The starting design was a 125-residue nanobody modelled against the urease accessory protein UreE from Fredinandcohnia, or possibly one domain of it. Residues are numbered sequentially along each chain, without an antibody numbering scheme.

Target sequence: MIIEKVLTNIEEMDRSEIEKRHIEKVYLESSHLVKRIQRVKTDHGKEIGIRLKEARDLEAGDVLYMDDKNMIVIDVLSDDLLVISPQNIKEMGTIAHQLGNRHIPAQFEDENMLVQYDYLIEELLQQLEIPYKREDRKVKQAFRHIGHSHG

Starting nanobody: QVQLVESGGGVVQPGRSLRLSCAASGSLSNILSMGWYRQAPGKQRELVASISVGDGETNYADSVKGRFTISRDNSKNTMYLQMNSLKPEDTAVYYCYALALDRRGGSPRFLDDYWGQGTQVTVSS

Backbone model:
């Protein structure tokens, strides 16, 4: 089976449409979401080829196959993250500028900034006295430089 | 966020029956389906039976059709696997499983797996 496009994402589906279907999952490391061409295996042992025609990344929750009774969906493995919780816009600006200067990819969730764990980033956060925690967490998208596609 | 606890495993002779139970607790409103997987020594974990929480539709592996029956208590929270006509090849650790939506912020964001710790079933010839 070869998958040439993503059909939709579970975030865009009603619960009723999801729950009426049997779901097979493709587990990917978050770093593999950028691979438009790859061979993967579902949690039921089915081998499938992904060969996207469009220039886009995969995301957690992407639906690779769907019929009336079945779905194949991407699930992402957890990353070891620093979840940074700046207390105000000045703290967020400070850490975003510092990490941007270091070319550290980041994602944002509500008022938090997410980066992959690095002990040097942890030391920086401690030095700046910006609240954070380290945890395993799933991310929807691969970590990429946000400005990469423009420059 | 969902805890699953199995019971009912044991050692039985071929041709006999066992009934497995799985008690679920925690954040149950997001569960889409529940089921049983099994893993024999040196083999990969395989689906045995599943049941949809919404409409109660069931699915069975070919190797157990006609012998095993999955059901849920209508008062919720407990799932069963009735295993009849047991064979030595049914020997495995049986795991209760639940598939749930992670709905942070009200939208489905992830599909999450929950597993019990497993219960041993041994069919000795």
């Amino acid at each position: 089976m070869i998958i040439e496009k993503v059909l939709t994402n579970i975030e865009e589906m009603d619960r009723s449409e999801i729950e009426k279907r049997h779901i097979e999952k493709v587990y990917l490391e978050s770093s593999h979401l950028v691979k438009r061409i790859q061979r993967v295996k579902t949690d039921h042992g089915k081998e499938i080829g992904i060969r996207l025609k469009e220039a886009r990344d995969l995301e957690a929750g992407d639906v690779l196959y769907m019929d009336d009774k079945n779905m194949i969906v991407i699930d992402v493995l957890s990353d070891d993250l620093l979840v940074i919780s700046p207390q105000n816009i000045k703290e967020m600006g400070t850490i975003a500028h510092q990490l941007g200067n270091r070319h550290i990819p980041a994602q944002f969730e509500d008022e938090n900034m997410l980066v992959q764990y690095d002990y040097l980033i942890e030391e920086l956060l401690q030095q700046l006295e910006i609240p954070y925690k380290r945890e395993d967490r799933k991310v929807k998208q691969a970590f990429r430089h946000i400005g990469h596609s423009h420059g | 966020q969902v805890q699953l606890v199995e019971s009912g495993g044991g050692v039985v002779q071929p041709g006999r029956s066992l009934r497995l139970s799985c008690a679920a607790s925690g954040s149950l409103s997001n569960i889409l389906s529940m089921g049983w997987y099994r893993q024999a020594p040196g083999k990969q974990r395989e689906l045995v039976a599943s049941i949809s929480v919404g409409d109660g539709e069931t699915n069975y592996a070919d190797s157990v059709k006609g012998r095993f029956t999955i059901s849920r208590d209508n008062s919720k929270n407990t799932m069963y696997l009735q295993m009849n006509s047991l064979k030595p090849e049914d020997t495995a650790v049986y795991y209760c499983y639940a598939l749930a939506l992670d709905r942070r912020g009200g939208s489905p964001r992830f599909l999450d797996d929950y597993w019990g710790q497993g219960t041993q079933v041994t069919v000795s010839s």

Most of the contact came from CDR3. Its F110 lay against the target's A60, K138, V139 and K140, while L111 sat among I10, I23, K25 and V73, and L99 also touched I23. Two aspartates, D112 and D113, formed salt bridges to the target's K138 and K25. In CDR1, the backbone of S29 and I31 hydrogen-bonded to target R15, and L32 leaned on I18 and E19. The framework's Y37 added a hydrogen bond to target H44.

All structures and effects described here were computed, by comparing predicted interfaces, and none was measured.

## Design 1: positions 29, 110 and 112

The first design combined S to G at position 29, F to W at position 110 and D to S at position 112, and predicted affinity was essentially unchanged. Glycine kept the CDR1 hydrogen bond to target R15, which needs only backbone. Tryptophan covered the same four target residues as phenylalanine had. S112 gave up the salt bridge to target K138, and L111 lost its backbone bond to that lysine, while P108 and R109 gained contact with target E11. Gains and losses may have cancelled, and the starting design was retained.

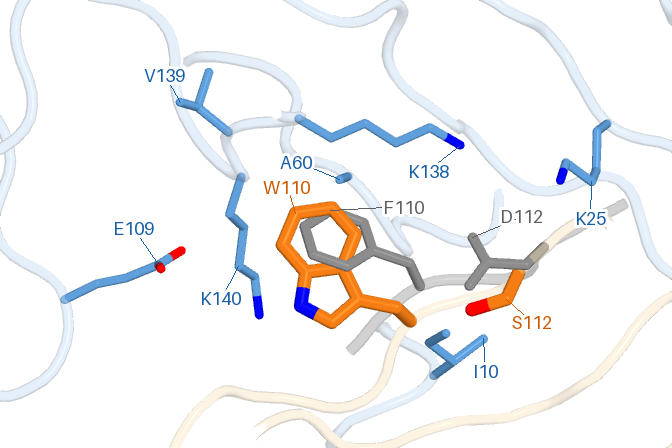
F to W at position 110 and D to S at position 112 near target A60, K138, V139 and K140, with old side chains gray, new ones orange and target residues blue. The close-ups each come from a single predicted structure, whose polar contacts are dashed; the text follows the consensus of the predictions, so the two can differ.

## Design 2: positions 52, 112 and 113

With S to N at position 52, D to G at position 112 and D to Y at position 113, predicted binding was far weaker. The nanobody could not be placed reliably, so there were no new contacts to interpret. S52 had only grazed target E19, whereas the aspartates had paired with K138 and K25. Removing both charges is a plausible cause, but the three mutations could not be separated. None was kept.

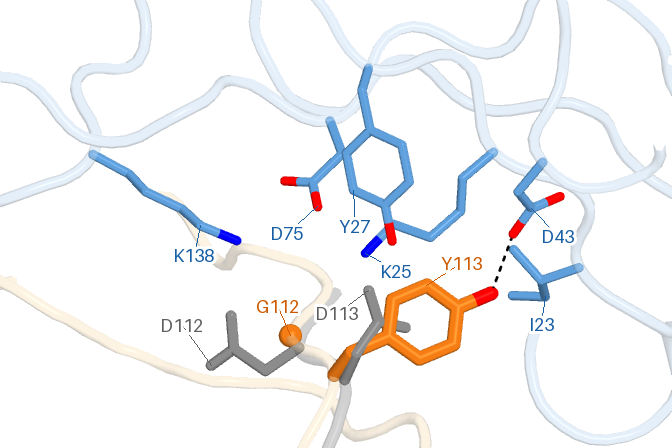
D to Y at position 113 and D to G at position 112, with target K25, Y27, D75 and K138.

## Design 3: position 57

Changing E to D at position 57 was predicted to be tolerated, with no real gain. Neither version of this CDR2 residue made a consistent contact with the target, so shortening it had little to disturb. The starting design remained the best so far.

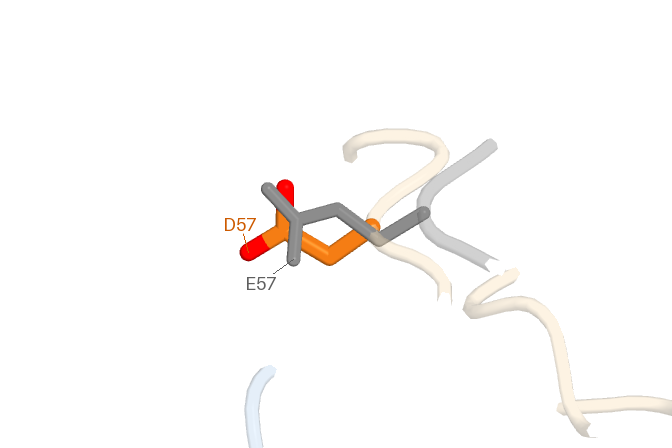
E to D at position 57, with no target residue near enough to be drawn.

## Design 4: position 52

Predicted affinity increased with S to V at position 52. Where the CDR2 serine had brushed target E19, valine settled against H22. A small, branched, nonpolar side chain probably makes better use of a histidine ring's surface than a hydroxyl with no steady partner does. This became the best design so far.

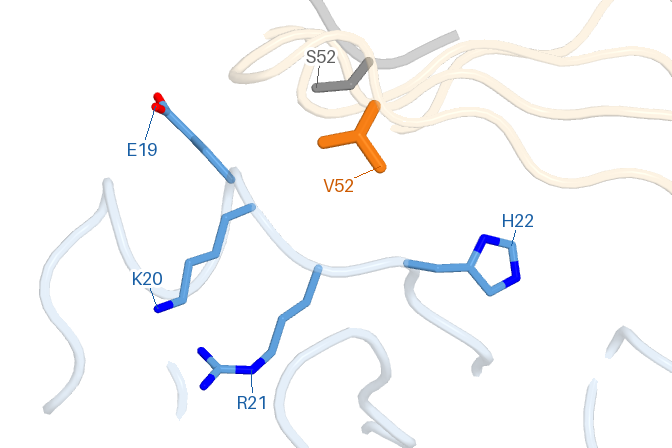
S to V at position 52, beside target E19, K20, R21 and H22.

## Design 5: positions 99, 106 and 110

Three CDR3 mutations, L to I at position 99, G to I at position 106 and F to P at position 110, were together predicted to be severely damaging. I99 still touched target I23 and K25, but I106 lacked the backbone hydrogen bond that glycine had made to the target's D110. P110 kept A60 but left K138, V139 and K140 for I10, E11 and G61. Nearby, R109 lost its hydrogen bonds to target I10, E11 and M13.

Replacing a flexible glycine and inserting a rigid proline may have reshaped the loop, besides removing an aromatic ring. The mutations were discarded.

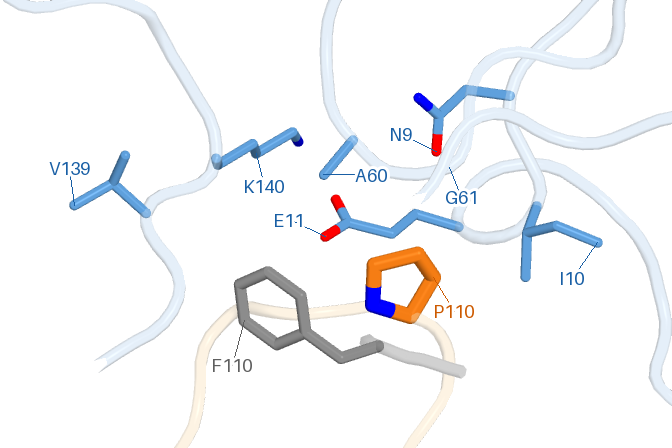
F to P at position 110, with target I10, E11, A60, G61, V139 and K140.

## Design 6: position 30

The mutation N to S at position 30 left predicted binding about where it was. Asparagine had scarcely reached target R15, and serine hydrogen-bonded to it through the backbone. CDR1 already held that arginine in the same way, which may be why another such bond added little. N30 stayed.

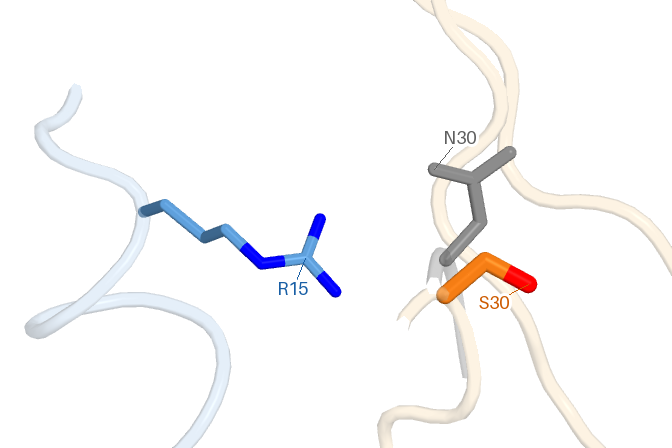
N to S at position 30, next to target R15.

## Design 7: position 112

Substituting D to E at position 112 made no appreciable difference to predicted affinity. Glutamate kept the charge but lost the salt bridge to target K138. Elsewhere, V52 reached target R21, Y97 hydrogen-bonded to K25 and R109 paired with E11. As in the first design, the K138 bridge seemed dispensable, at least when other contacts appeared. The mutation was not carried forward.

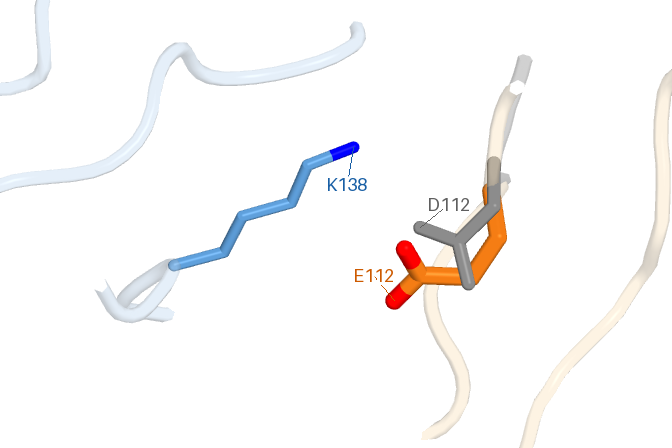
D to E at position 112, with target K138.

## Design 8: positions 50, 103 and 110

Predicted affinity decreased sharply with S to R at position 50, R to W at position 103 and F to Y at position 110. R50 lay against target H22 and hydrogen-bonded to it, where serine had hardly touched. W103 met target R15 from a position that had lacked a stable contact. However, Y110 kept only K138 of phenylalanine's four partners, and L99 lost target K25.

The new contacts may have come at the expense of CDR3's fit, though tyrosine alone cannot be blamed. The best design so far was unchanged.

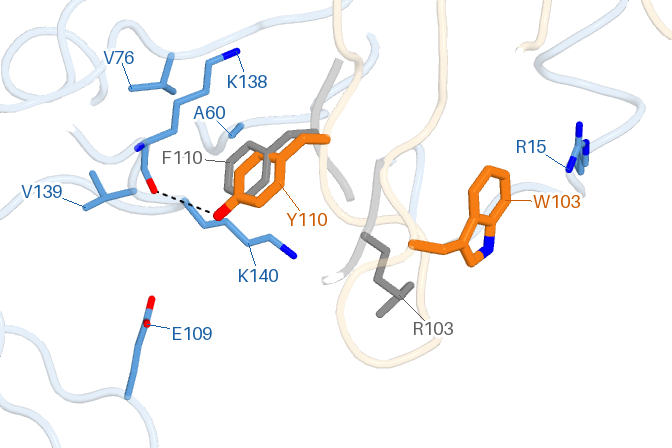
F to Y at position 110 and R to W at position 103, with target R15, A60, K138, V139 and K140.

## Design 9: positions 31, 52 and 111

This design carried I to Y at position 31, V to F at position 52 and L to D at position 111, and its predicted binding was much weaker. The nanobody shifted on the target. Y31 had no lasting contact, where isoleucine had had a marginal one with R15, and F52 spread across target K20, R21 and H22. D111 lost all of leucine's contacts with target I10, I23, K25, V73 and K138, while CDR1 lost the bond from S29 to R15 and the contact from L32 to I18. A charge in a largely nonpolar site was the likeliest problem, though this design could not isolate it. All three were dropped.

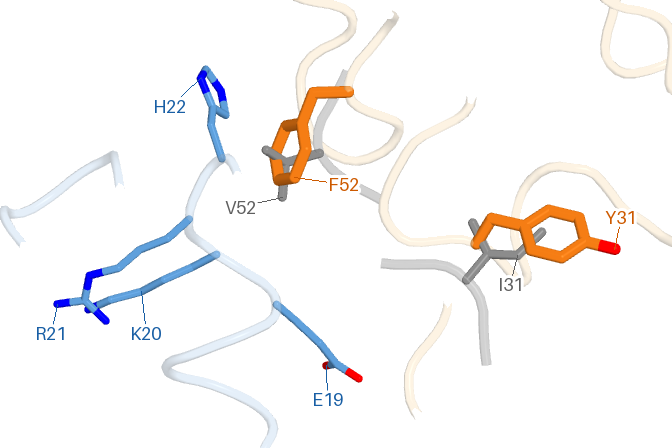
V to F at position 52 and I to Y at position 31, with target E19, K20, R21 and H22.

## Design 10: position 107

Changing S to G at position 107 was predicted to be advantageous. The CDR3 serine had made no consistent contact, and glycine only skimmed target E11. I31 regained a backbone hydrogen bond to target R15, while R104 came near the like charge of K138. These contacts do not clearly explain the gain, though glycine may have let the loop turn more easily. It joined V52 in the best design so far.

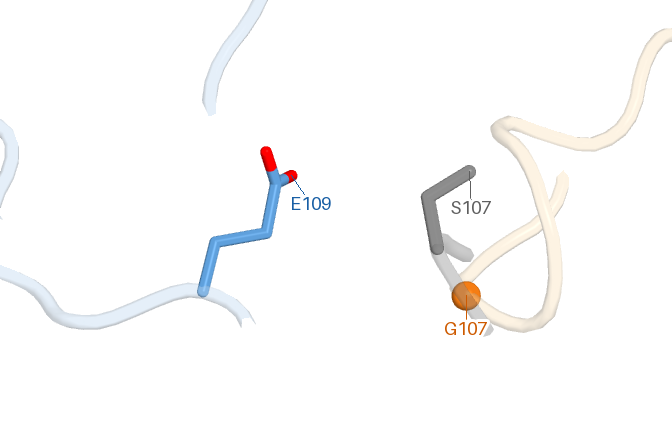
S to G at position 107, with the target's E109.

## Design 11: position 111

Made alone, L to D at position 111 caused a large decrease in predicted affinity. Leucine had nestled among target I10, I23, K25 and V73, with backbone hydrogen bonds to K25 and K138. Aspartate retained only a glancing contact with K138. The pose moved again, and I31, L32 and R103 lost their holds on target R15, I18 and E11, respectively.

Despite the nearby lysines, this site appears to need hydrocarbon, and burying a carboxylate there would be costly. This mutation could by itself account for a loss like that of design 9. L111 was retained.

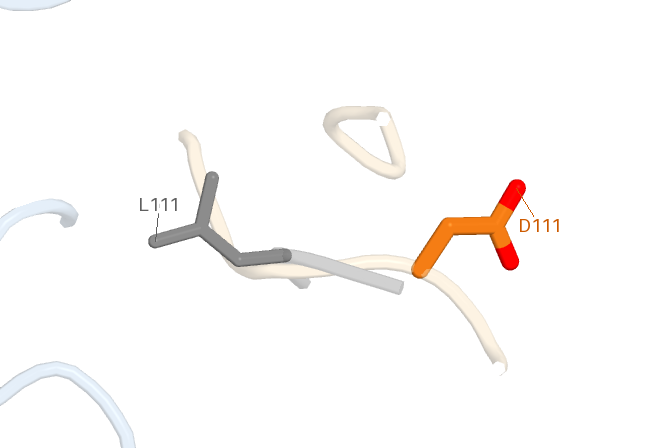
L to D at position 111, with the old binder laid onto the new pose and no target residue near enough to be drawn.

## Design 12: position 55

Predicted binding was stronger after D to T at position 55. The CDR2 aspartate had been only at the fringe of target K20, without a salt bridge, whereas threonine rested against it. Lysine has a long hydrocarbon stem, which threonine's methyl group may suit. Although I31 lost its backbone bond to target R15, this became the best design so far.

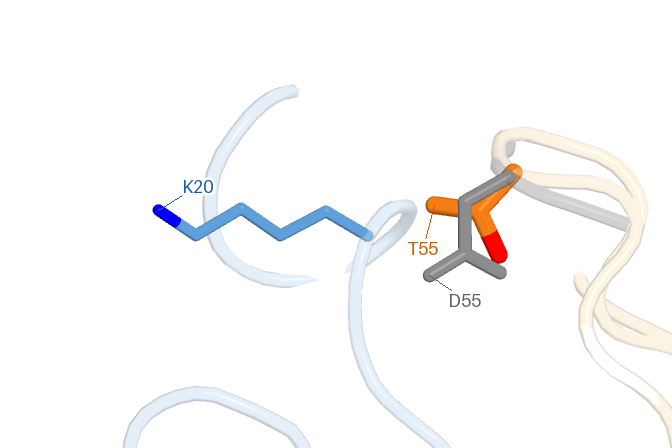
D to T at position 55, beside target K20.

## Design 13: position 99

The mutation L to N at position 99 was predicted to be damaging. Leucine had pressed against target I23 and K25, and asparagine hardly reached either. A salt bridge that had by now formed between E57 and target K69 also disappeared. A polar amide is probably a poor match for isoleucine and the stem of a lysine, both of which I99 had still contacted in design 5. L99 stayed.

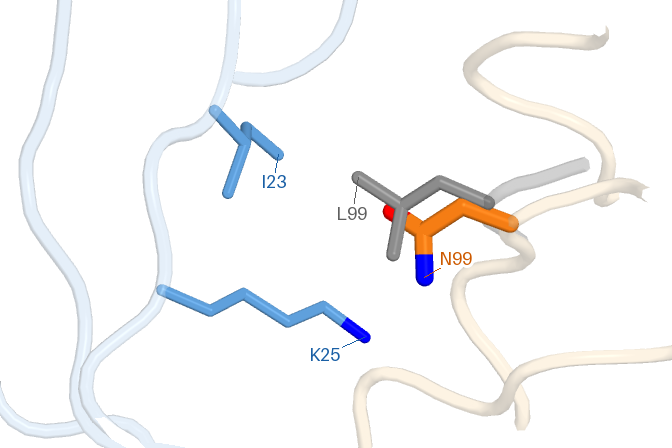
L to N at position 99, with target I23 and K25.

## Design 14: position 113

With D to K at position 113, predicted affinity decreased steeply. Aspartate had formed a salt bridge to target K25 and both touched and hydrogen-bonded to Y27, despite the nearby negative charge of D75. Lysine found other partners, pairing with target D43 and hydrogen-bonding to H44 and the backbone of I23. But it left Y27 and put a positive charge against K25, and V52 lost target R21. The original pairing seems to have been worth more than these replacements, consistent with design 2. D113 was kept.

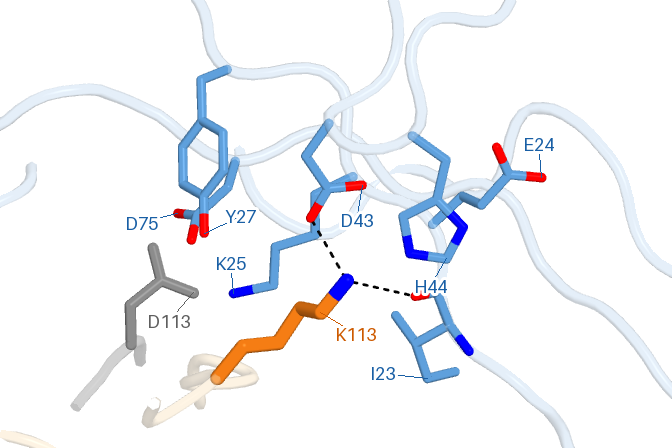
D to K at position 113, with target I23, K25, Y27, D43, H44 and D75.

## Design 15: positions 54, 105 and 109

Together, G to R at position 54, G to R at position 105 and R to L at position 109 increased predicted affinity. In CDR2, where glycine had only grazed target E19, R54 lay along S16 and E19, hydrogen-bonding to the backbone of the first and forming a salt bridge with the second. Position 105 had no stable contact before or after. L109 gave up arginine's hydrogen bonds to the backbone of target I10 and M13, but lay against I10 and E11 and kept the backbone bond to E11.

N59 also gained target H22 and L101 gained R15 and I18, while V52 lost R21 and L111 lost I10. The new salt bridge and the nonpolar contact at I10 are both plausible contributors, but neither was tested alone. All three mutations were carried forward.

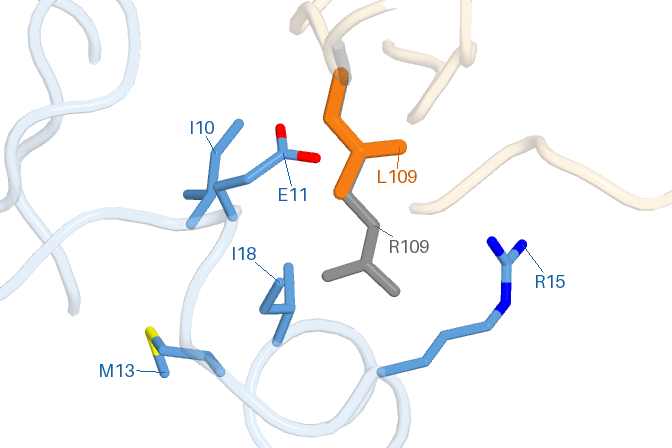
R to L at position 109, with target I10, E11, M13, R15 and I18.

## Design 16: position 57

In this new background, E to D at position 57 again had a negligible effect on predicted binding. Glutamate now lay against target K69 and formed a salt bridge to it. Aspartate preserved the bridge with less side-chain contact, suggesting that either length would serve. E57 was left in place.

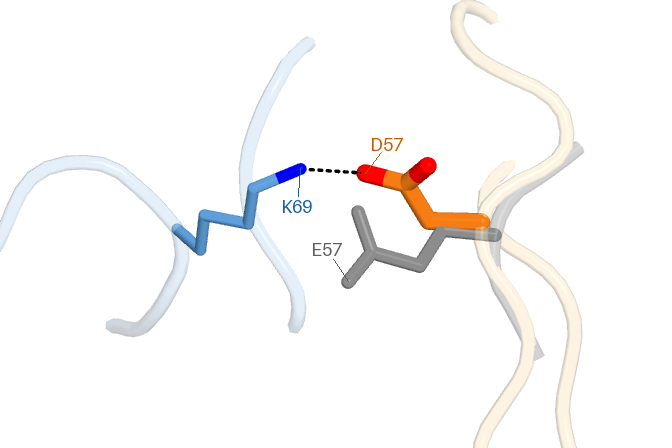
E to D at position 57, with target K69.

## The final design

Design 15 was the best overall, with a confidently modelled interface and far stronger predicted binding than the start. It carried V52, R54 and T55 in CDR2, and R105, G107 and L109 in CDR3.

Final nanobody: QVQLVESGGGVVQPGRSLRLSCAASGSLSNILSMGWYRQAPGKQRELVASIVVRTGETNYADSVKGRFTISRDNSKNTMYLQMNSLKPEDTAVYYCYALALDRRRGGPLFLDDYWGQGTQVTVSS

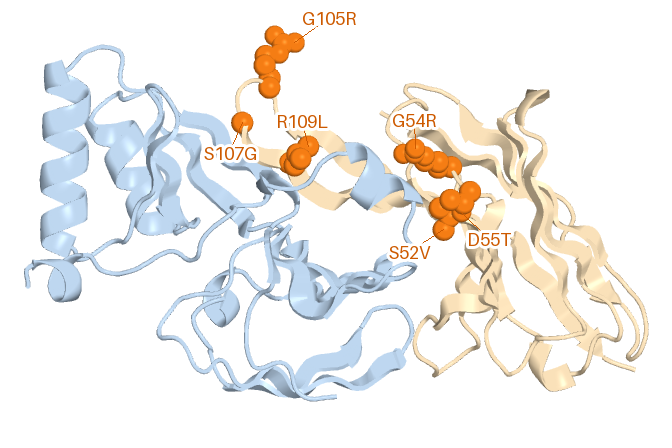
The whole final complex, with the target pale blue, the binder pale orange and the side chains that differ from the start as orange spheres.

## What this target wants

The predictions favored a nonpolar CDR3 core with a well-placed acid beside it: L111 against target K25 and V73, L99 against I23 and K25, and D113 paired with K25 and Y27. Position 110 appeared to suit an aromatic ring spanning target A60 and K138 to K140, although its variants were only tested in combinations. Glycine was preferred to serine at position 107.

In CDR2, the models favored compact side chains with nonpolar surface, V52 against target H22 and T55 against K20. R54 at target E19 and L109 at I10 were favored as part of a group. Either acid at position 57 could pair with target K69, the bridge from D112 looked replaceable, and CDR1 held target R15 largely through its backbone.

The predictions argued against a carboxylate at position 111, a polar amide at 99 and a positive charge at 113, and less directly against proline at 110 or losing both CDR3 aspartates together. New contacts did not reliably compensate for disturbing that core.